Interviewer: The target is a SocA-like Panacea domain-containing protein from Eubacteriales, annotated as an antitoxin. Here is its sequence: MNAIELSKNIIAYAAMNGYQVTNLKLQKTLYYVQGYYLARFGKPLFADEIVNWAYGPVVPEAYFKFCSYGAAPIEAEDIPNYFAGLGYGESGYICKVVNACLCRTARRLVEKTHTEDPWLNTFRNQTIDVMSIRDFFSKNDPLGIK
And the 88-residue minibinder that serves as the first parent: MKKKESVKLGGKEYTPEDVLSLVDKYVASNDEESLEHALEVFAYFFKKVFGSKEEALEEFKERFEEKLKNPDEVFAELEEILDEYFKQ

Co-folded model of the target and the binder:
């Protein structure tokens, strides 16, 4: 799965559950999903780079896909079976992480990323190392889902 | 320094002008968050297009100097972002 496909699923899942997703919220959700997935399954969910921006981690492939919305909620596509094609038990875990992000504001998520080693230990606009993300989420539960 | 014709990002082809127009939108909003997004978008894209920090910074100054409330502060911040990016 790539970050754009994951993004479309997150947005559709959120809309079905009564949540709107802005590009900023989307980027933080992608980061946390990747982090929890790395810690749980030992491999990245998507290969797209995550970079260190002032307003927290960003996935530029997804950012530029949806940047035309500006600060407005992203329109959901019709996706009949969210996260279909993921392995056994993966979709349920991803939904758990997404729910934890949806119940928080984008600002709150940004603030959380600013206290976490992956963001703190990466120079601005550089790729956040996948192993740094995995190590952090293996030792920490920043969203309290465990 | 020559400009690339386009860069594919997020499944779309972006020319330098496409990105400058997007940055214009953020700059016109004239709030702190939008400005930060403008700088990050500009730096990320134009690192791929320009061979040097100096060319990227000059392009930004030429386009946006008269559109900004505090251009010198913004240019200093952009320079910091570009420094980190070009250090790689």
């Amino acid at each position: 799965m790539n970050a754009i496909e994951l993004s479309k699923n997150i947005i559709a899942y959120a809309a079905m559950n009564g949540y709107q997703v802005t590009n900023l919220k989307l980027q933080k959700t992608l980061y946390y999903v990747q982090g929890y997935y790395l810690a749980r399954f030992g491999k990245p969910l998507f290969a797209d780079e995550i970079v260190n921006w002032a307003y927290g981690p960003v996935v530029p492939e997804a950012y530029f896909k949806f940047c035309s919305y500006g600060a407005a909620p992203i329109e959901a596509e019709d996706i009949p079976n969210y996260f279909a094609g993921l392995g056994y038990g993966e979709s349920g875990y991803i939904c758990k992480v997404v729910n934890a992000c949806l119940c928080r504001t984008a600002r709150r998520l940004v603030e959380k990323t600013h206290t976490e080693d992956p963001w703190l230990n990466t120079f601005r606009n550089q790729t956040i190392d996948v192993m740094s993300i995995r190590d952090f989420f293996s030792k920490n539960d920043p969203l309290g889902i465990k | 320094m020559k400009k690339k014709e386009s860069v594919k990002l997020g499944g779309k082809e972006y020319t330098p002008e496409d990105v400058l127009s997007l940055v214009d939108k953020y700059v016109a909003s004239n709030d702190e968050e939008s400005l930060e997004h403008a700088l990050e978008v500009f730096a990320y894209f134009f690192k791929k297009v320009f061979g040097s920090k100096e060319e990227a910074l000059e392009e930004f100054k030429e386009r946006f100097e008269e559109k900004l409330k505090n251009p010198d502060e913004v240019f200093a911040e952009l320079e910091e972002i570009l420094d980190e990016y070009f250090k790689q």
Where does the binder sit?

Designer: On a patch built from target helix residues such as P60, Y63, F64 and C67, and loop residues such as W53, A54, Y55, R124 and N125. The binder covers it mostly with helix 2, helped by its first strands and helix 4. One caution: nothing here comes from the bench. The poses and every effect on binding are a model's predictions.

Interviewer: The first candidate is E40D, in the middle of binder helix 2. Does it make the binder stickier to the target?

Designer: Yes, much stickier, by prediction, so D40 enters the parent. E40 packs against target W53, and its side chain hydrogen-bonds to the backbone of A54 and forms a salt bridge with R124. D40 keeps all of that, and its own backbone adds a hydrogen bond to N125. Nearby, the backbone of binder E36 gains one to R124. Perhaps the shorter acid lets the helix sit closer.

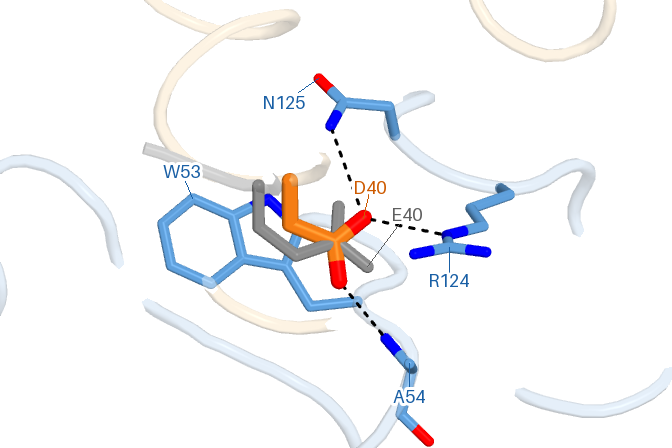
E40D beside target residues W53, A54, R124 and N125, with the old side chain in gray, the new one in orange and the target in blue. Only one of the repeated predictions is pictured each time, with dashes for its possible hydrogen bonds; the discussion ignores those that don't recur across predictions.

Interviewer: Next, three mutations together: Y14F on strand 2, and D83E and E84R on helix 4. True or false: they make the binder a weaker binder of the target.

Designer: False; it is predicted to become a stronger one, and all three mutations are carried forward. Y14 packs on target F64 and hydrogen-bonds to that residue's backbone. F14 gives up the hydrogen bond but packs on both F64 and C67, a greasy spot that plausibly suits a plain aromatic ring. Position 83 has no steady contact before or after, and position 84 rests on F123 either way. The three arrive together, so none can claim the gain.

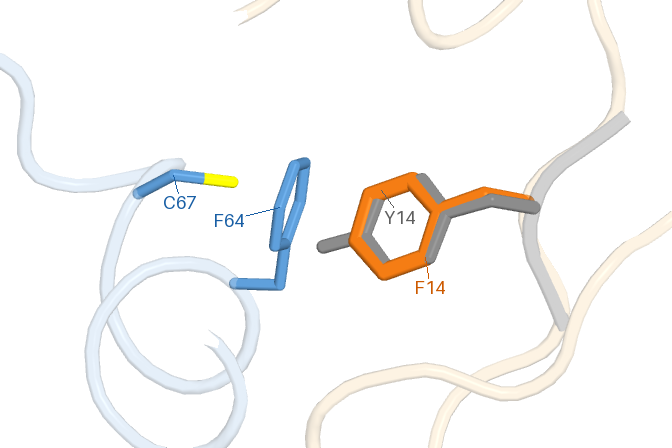
Y14F beside target residues F64 and C67.

Interviewer: Now G10I, in the loop between the first two strands, with V41F on helix 2. Claim: this candidate and the parent bind the target about equally. True or false?

Designer: False; the candidate is predicted to bind far worse, and the parent stands. In the parent, G10's backbone hydrogen-bonds to target E61, while V41 nestles among W53, Y63 and F64. With both mutations the model finds no placement it trusts, so there are no new contacts to read. Both side chains grow, and crowding is a reasonable suspicion, but the pair can't be separated.

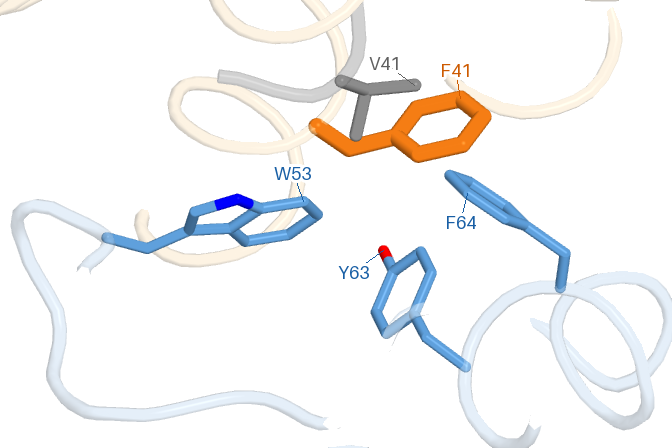
V41F beside target residues W53, Y63 and F64.

Interviewer: L9Y on strand 1 and I81M on helix 4. How should this candidate be ranked against the parent?

Designer: Well below it, according to the model, so neither mutation is kept. L9 packs on target F64; Y9 touches F64, P60 and E61. I81 packs on R124 and N125, while M81 keeps only R124. Binder D40 also loses a hydrogen bond to N125. The bulkier Y9 may shift the binder slightly, which would fit the losses on the far side, but more contact at position 9 clearly doesn't rescue the pair.

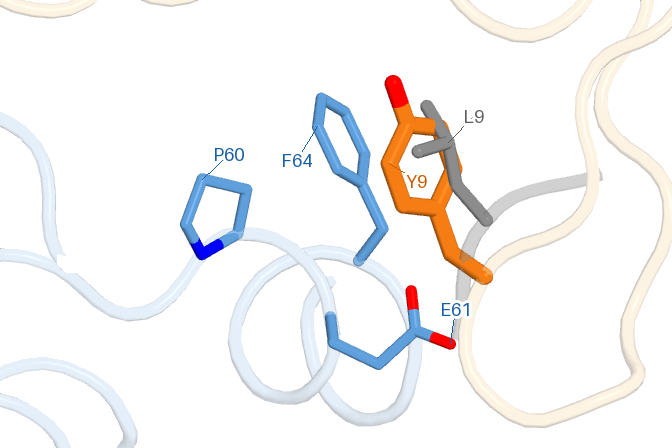
L9Y beside target residues P60, E61 and F64.

Interviewer: K47L, toward the end of helix 2. Does it make the binder stickier?

Designer: No, less sticky, in the model's estimate. The parent keeps K47, whose side chain hydrogen-bonds to target N125, including its backbone. L47 has no steady contact, as expected of a side chain that cannot hydrogen-bond. Binder H37 also loses its hold on W53 and Y63, and a new contact from E36 to A54 doesn't make up for it.

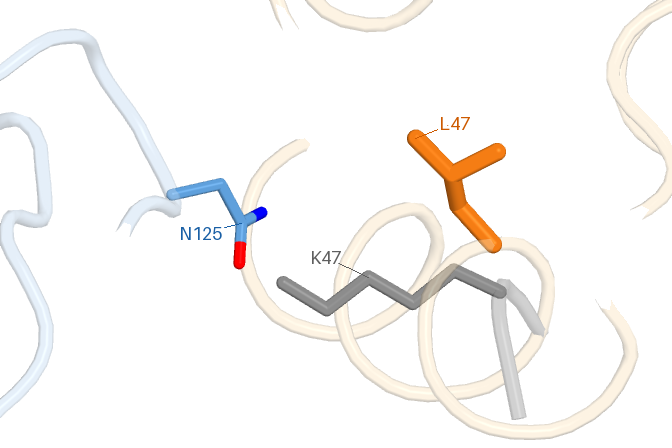
K47L beside target residue N125.

Interviewer: Another pair at two familiar positions: G10Y and V41W. True or false: it makes the binder a weaker binder of the target.

Designer: True; the predicted drop is large, and the parent is unchanged. The starting contacts are the ones described earlier: G10's backbone on target E61, and V41 among W53, Y63 and F64. Again the model offers no trustworthy pose, so the contacts can't explain the loss. Both replacements are large aromatics, which may simply not fit, though either one could be responsible.

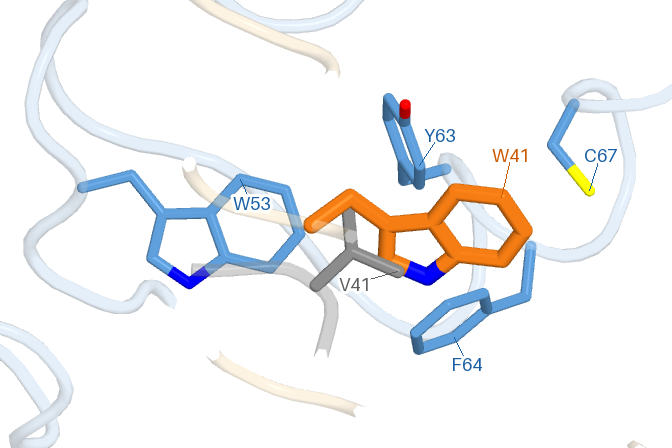
V41W beside target residues W53, Y63, F64 and C67.

Interviewer: E65G on helix 3, together with Y85L on helix 4. Claim: the candidate and the parent bind about equally. True or false?

Designer: False; the candidate is predicted to bind better, and it becomes the new parent. Position 65 has no steady target contact with either residue. Y85 only grazes target Q126, whereas L85 packs on N125, a contact that binder I81 gives up. A smaller, flexible side chain may settle more easily there, but E65G comes along too, so the credit stays shared.

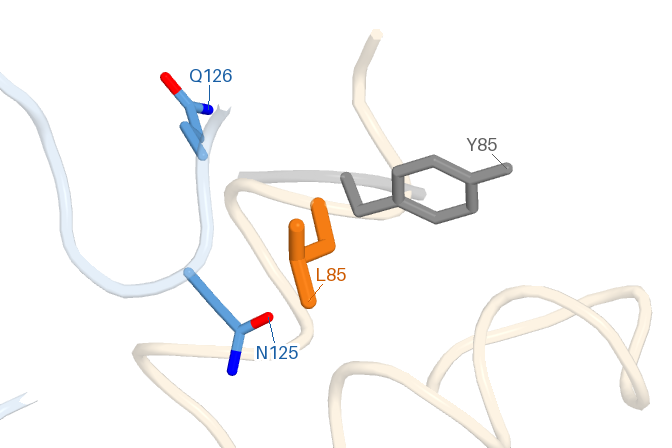
Y85L beside target residues N125 and Q126.

Interviewer: S34M and H37F on helix 2, plus E77K on helix 4. Where does this candidate rank?

Designer: Level with the parent, as far as the model can tell, so the parent stays. H37 packs on target W53 and Y63 and hydrogen-bonds to Y63. F37 loses that bond but spreads over L24, W53, Y55 and Y63. Position 34 touches nothing steadily. E77 has a salt bridge with R124, and K77 puts a like charge near it. Aromatic packing may offset the lost polar contacts.

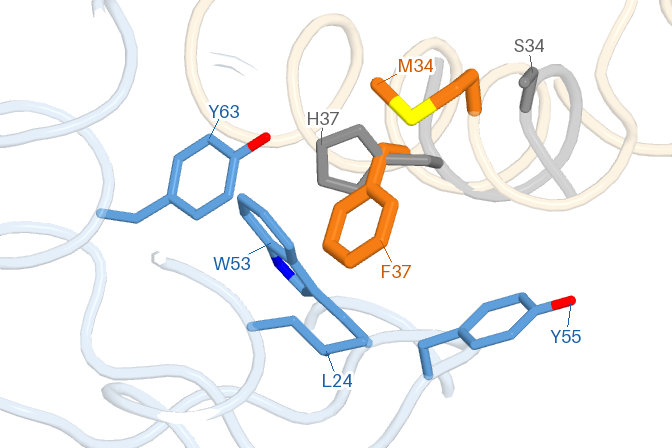
H37F and S34M near target residues L24, W53, Y55 and Y63.

Interviewer: Y44S, alone, on helix 2. Does it make the binder stickier?

Designer: No, less sticky, the model says, and Y44 remains. Y44 packs on target W53, P60 and F64 and hydrogen-bonds to E49. S44 still touches W53 and picks up hydrogen bonds to W53 and N125, but it no longer reaches P60 or F64. The likely cause is the lost aromatic surface, which new polar contacts don't replace.

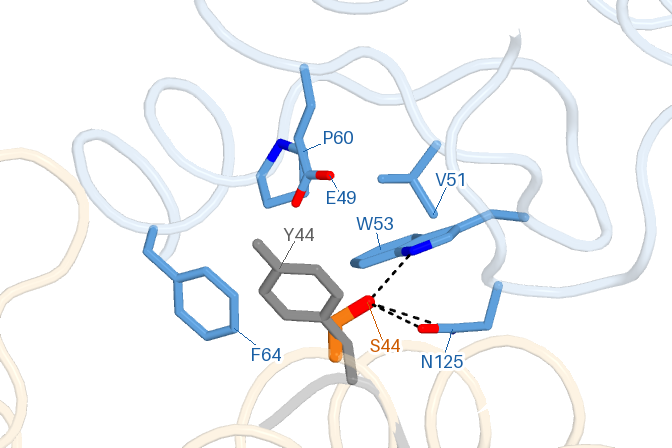
Y44S beside target residues E49, V51, W53, P60, F64 and N125.

Interviewer: L9I and V41M together. True or false: a weaker binder?

Designer: True; it is predicted to be weaker, so the parent holds. I9 still packs on target F64 and adds E61. M41 keeps F64 but drops W53 and Y63, and binder H37 and Y44 also lose contact with W53. A flexible methionine may fill the pocket less well than compact, branched valine, though L9I could share the blame.

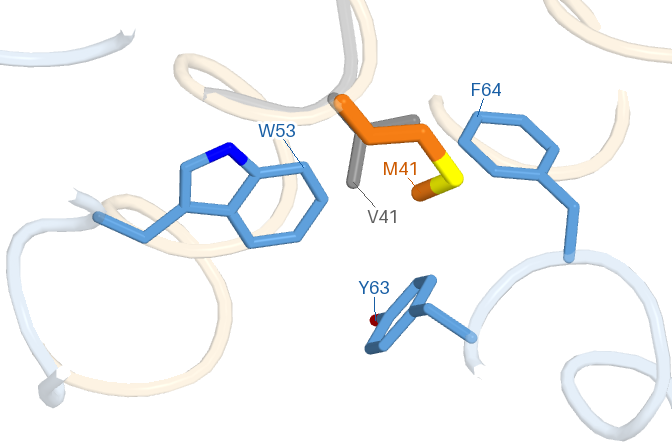
V41M beside target residues W53, Y63 and F64.

Interviewer: N30G, in a loop, with E77K on helix 4. Claim: it binds about as well as the parent. True or false?

Designer: True, about equally, by prediction, and the parent is retained. Position 30 has no steady contact before or after. E77's salt bridge with target R124 shrinks to a light touch from K77. That bridge seems to add little, perhaps because binder D40 and E36 already offer R124 negative charge.

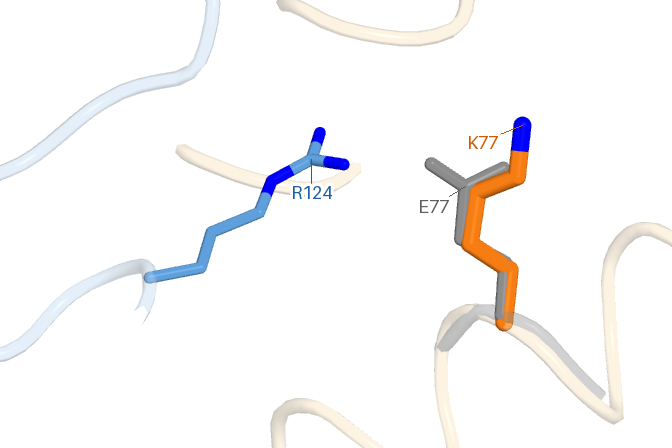
E77K beside target residue R124.

Interviewer: F14W, on strand 2. How does it rank against the parent?

Designer: Level with it in the predictions, so F14 stays. Both rings pack on target F64 and C67. Around W14, binder K12 loses its contacts with K65 and L22 loses C67, while Y26 gains a hydrogen bond to Y63. The site appears to accept either aromatic.

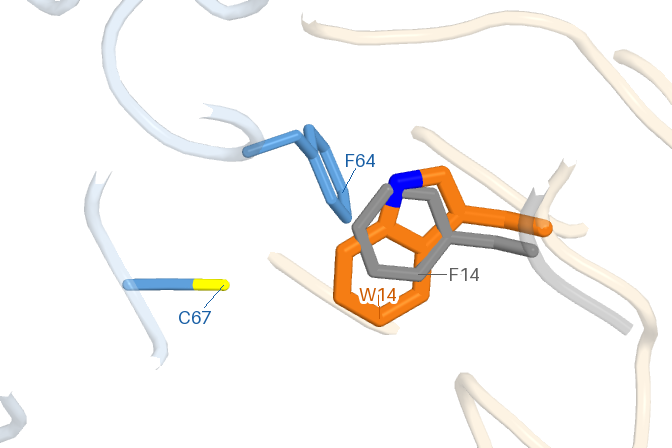
F14W beside target residues F64 and C67.

Interviewer: K8R on strand 1, G10K in the loop and A43L on helix 2. Does this trio make the binder stickier?

Designer: No, it is predicted to be far less sticky, and the parent survives. K10 loses the backbone hydrogen bond to target E61, and R8 loses K8's faint contact there. Binder K12 lets go of K65, and H37 of W53. L43 does pack on N125, without rescuing the candidate. A long side chain at position 10 may disturb the loop, but three mutations are mixed here.

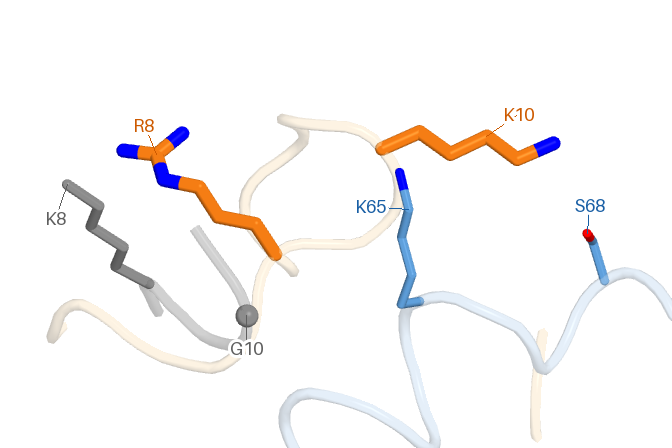
G10K and K8R near target residues K65 and S68, with the old binder laid onto the new pose.

Interviewer: D40I and A43S, both on helix 2. True or false: a weaker binder of the target?

Designer: True, and by a wide margin in the model; D40 stays. I40 still packs on target W53 but loses the hydrogen bonds to A54 and N125 and the salt bridge with R124. Binder E36 loses R124 as well. S43 gives up only A43's faint touch on N125. An uncharged, greasy side chain cannot answer R124's positive charge, which probably matters most, although A43S is not tested apart.

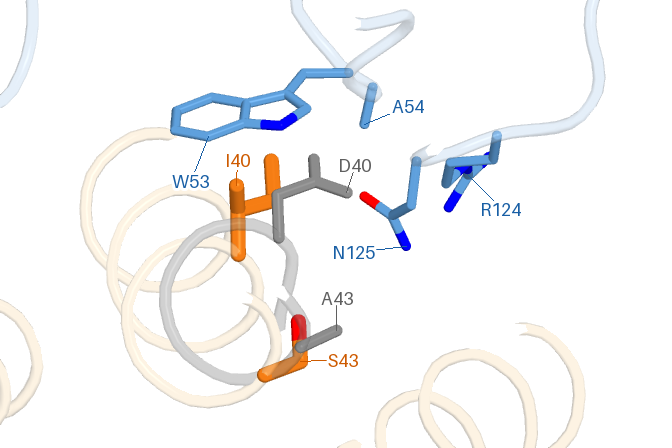
D40I and A43S near target residues W53, A54, R124 and N125.

Interviewer: H37F again, now with L39I on helix 2 and D72E on helix 4. Claim: about equal to the parent. True or false?

Designer: True, about equal, by prediction, and the parent carries on. F37 trades the hydrogen bond to target Y63 for added packing on Y55, while keeping W53 and Y63. Position 39 makes only slight contact either way, and position 72 none. Binder Q88 loses Q126, but Y26 gains a bond to Y63. The gains and losses seem to balance.

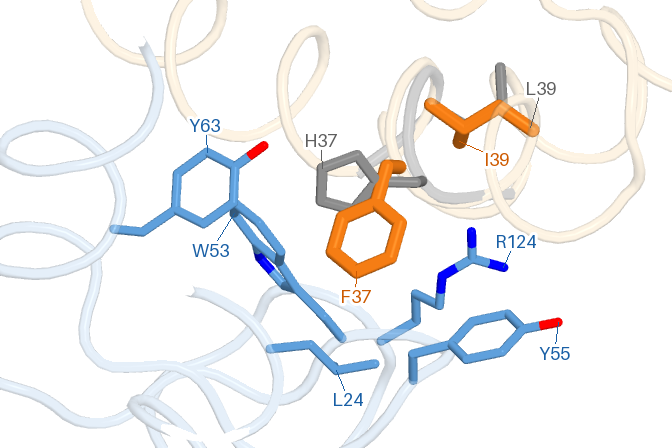
H37F and L39I near target residues L24, W53, Y55, Y63 and R124.

Interviewer: Finally E36Q, on helix 2. Where does it rank?

Designer: Level with the parent, the model suggests, so E36 stays. Q36 still packs on target Y55, and its backbone still bonds to R124. The salt bridge with R124 becomes a hydrogen bond, which a neutral, polar side chain can supply. Full charge seems unnecessary here.

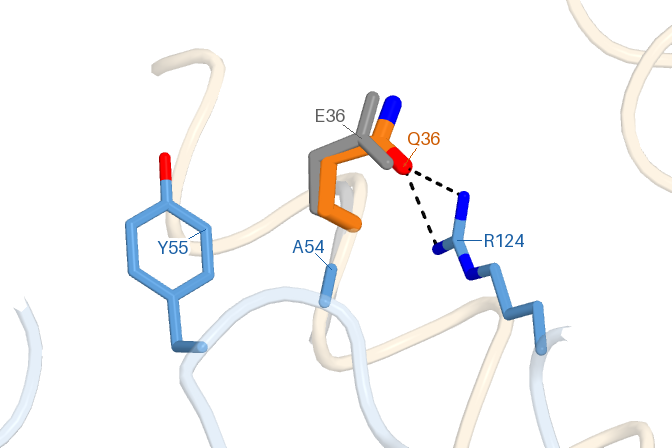
E36Q beside target residues A54, Y55 and R124.

Interviewer: So which design finishes as the best?

Designer: The parent that came out of the E65G and Y85L candidate. It carries E40D, Y14F, D83E, E84R, E65G and Y85L, and is predicted to bind far better than the start: MKKKESVKLGGKEFTPEDVLSLVDKYVASNDEESLEHALDVFAYFFKKVFGSKEEALEEFKERFGEKLKNPDEVFAELEEILERLFKQ

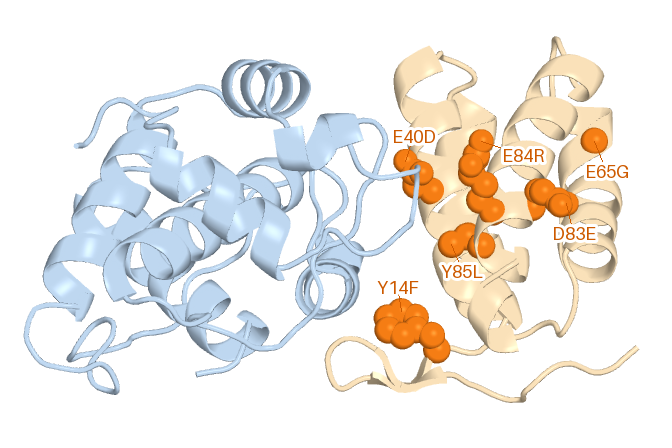
The whole final complex, with the target in pale blue, the binder in pale orange and the side chains that differ from the start as orange spheres.

Interviewer: What does this target want from a binder?

Designer: The predictions favor a short acid at position 40, the clearest lesson: aspartate beats glutamate there on its own, and the pair containing isoleucine fails badly. It answers R124 while bonding to the A54 backbone. Around W53, Y63 and F64, they favor a compact valine at 41 and a broad aromatic at 44. Position 14 wants an aromatic facing F64 and C67, and position 47 a lysine that can reach N125.

Interviewer: And what should be avoided?

Designer: Side chains at position 10, where every replacement tried comes with a large predicted loss, and larger ones at 41. Leucine at 9 also looks worth keeping. Those warnings carry doubt, since these mutations were only tried in combination. Positions 36, 37 and 77 look more forgiving: glutamine, phenylalanine and lysine, respectively, leave predicted binding about level, the last two only in mixed candidates. And counting contacts isn't enough: Y9 and S44 both gain some, in candidates that are predicted to lose.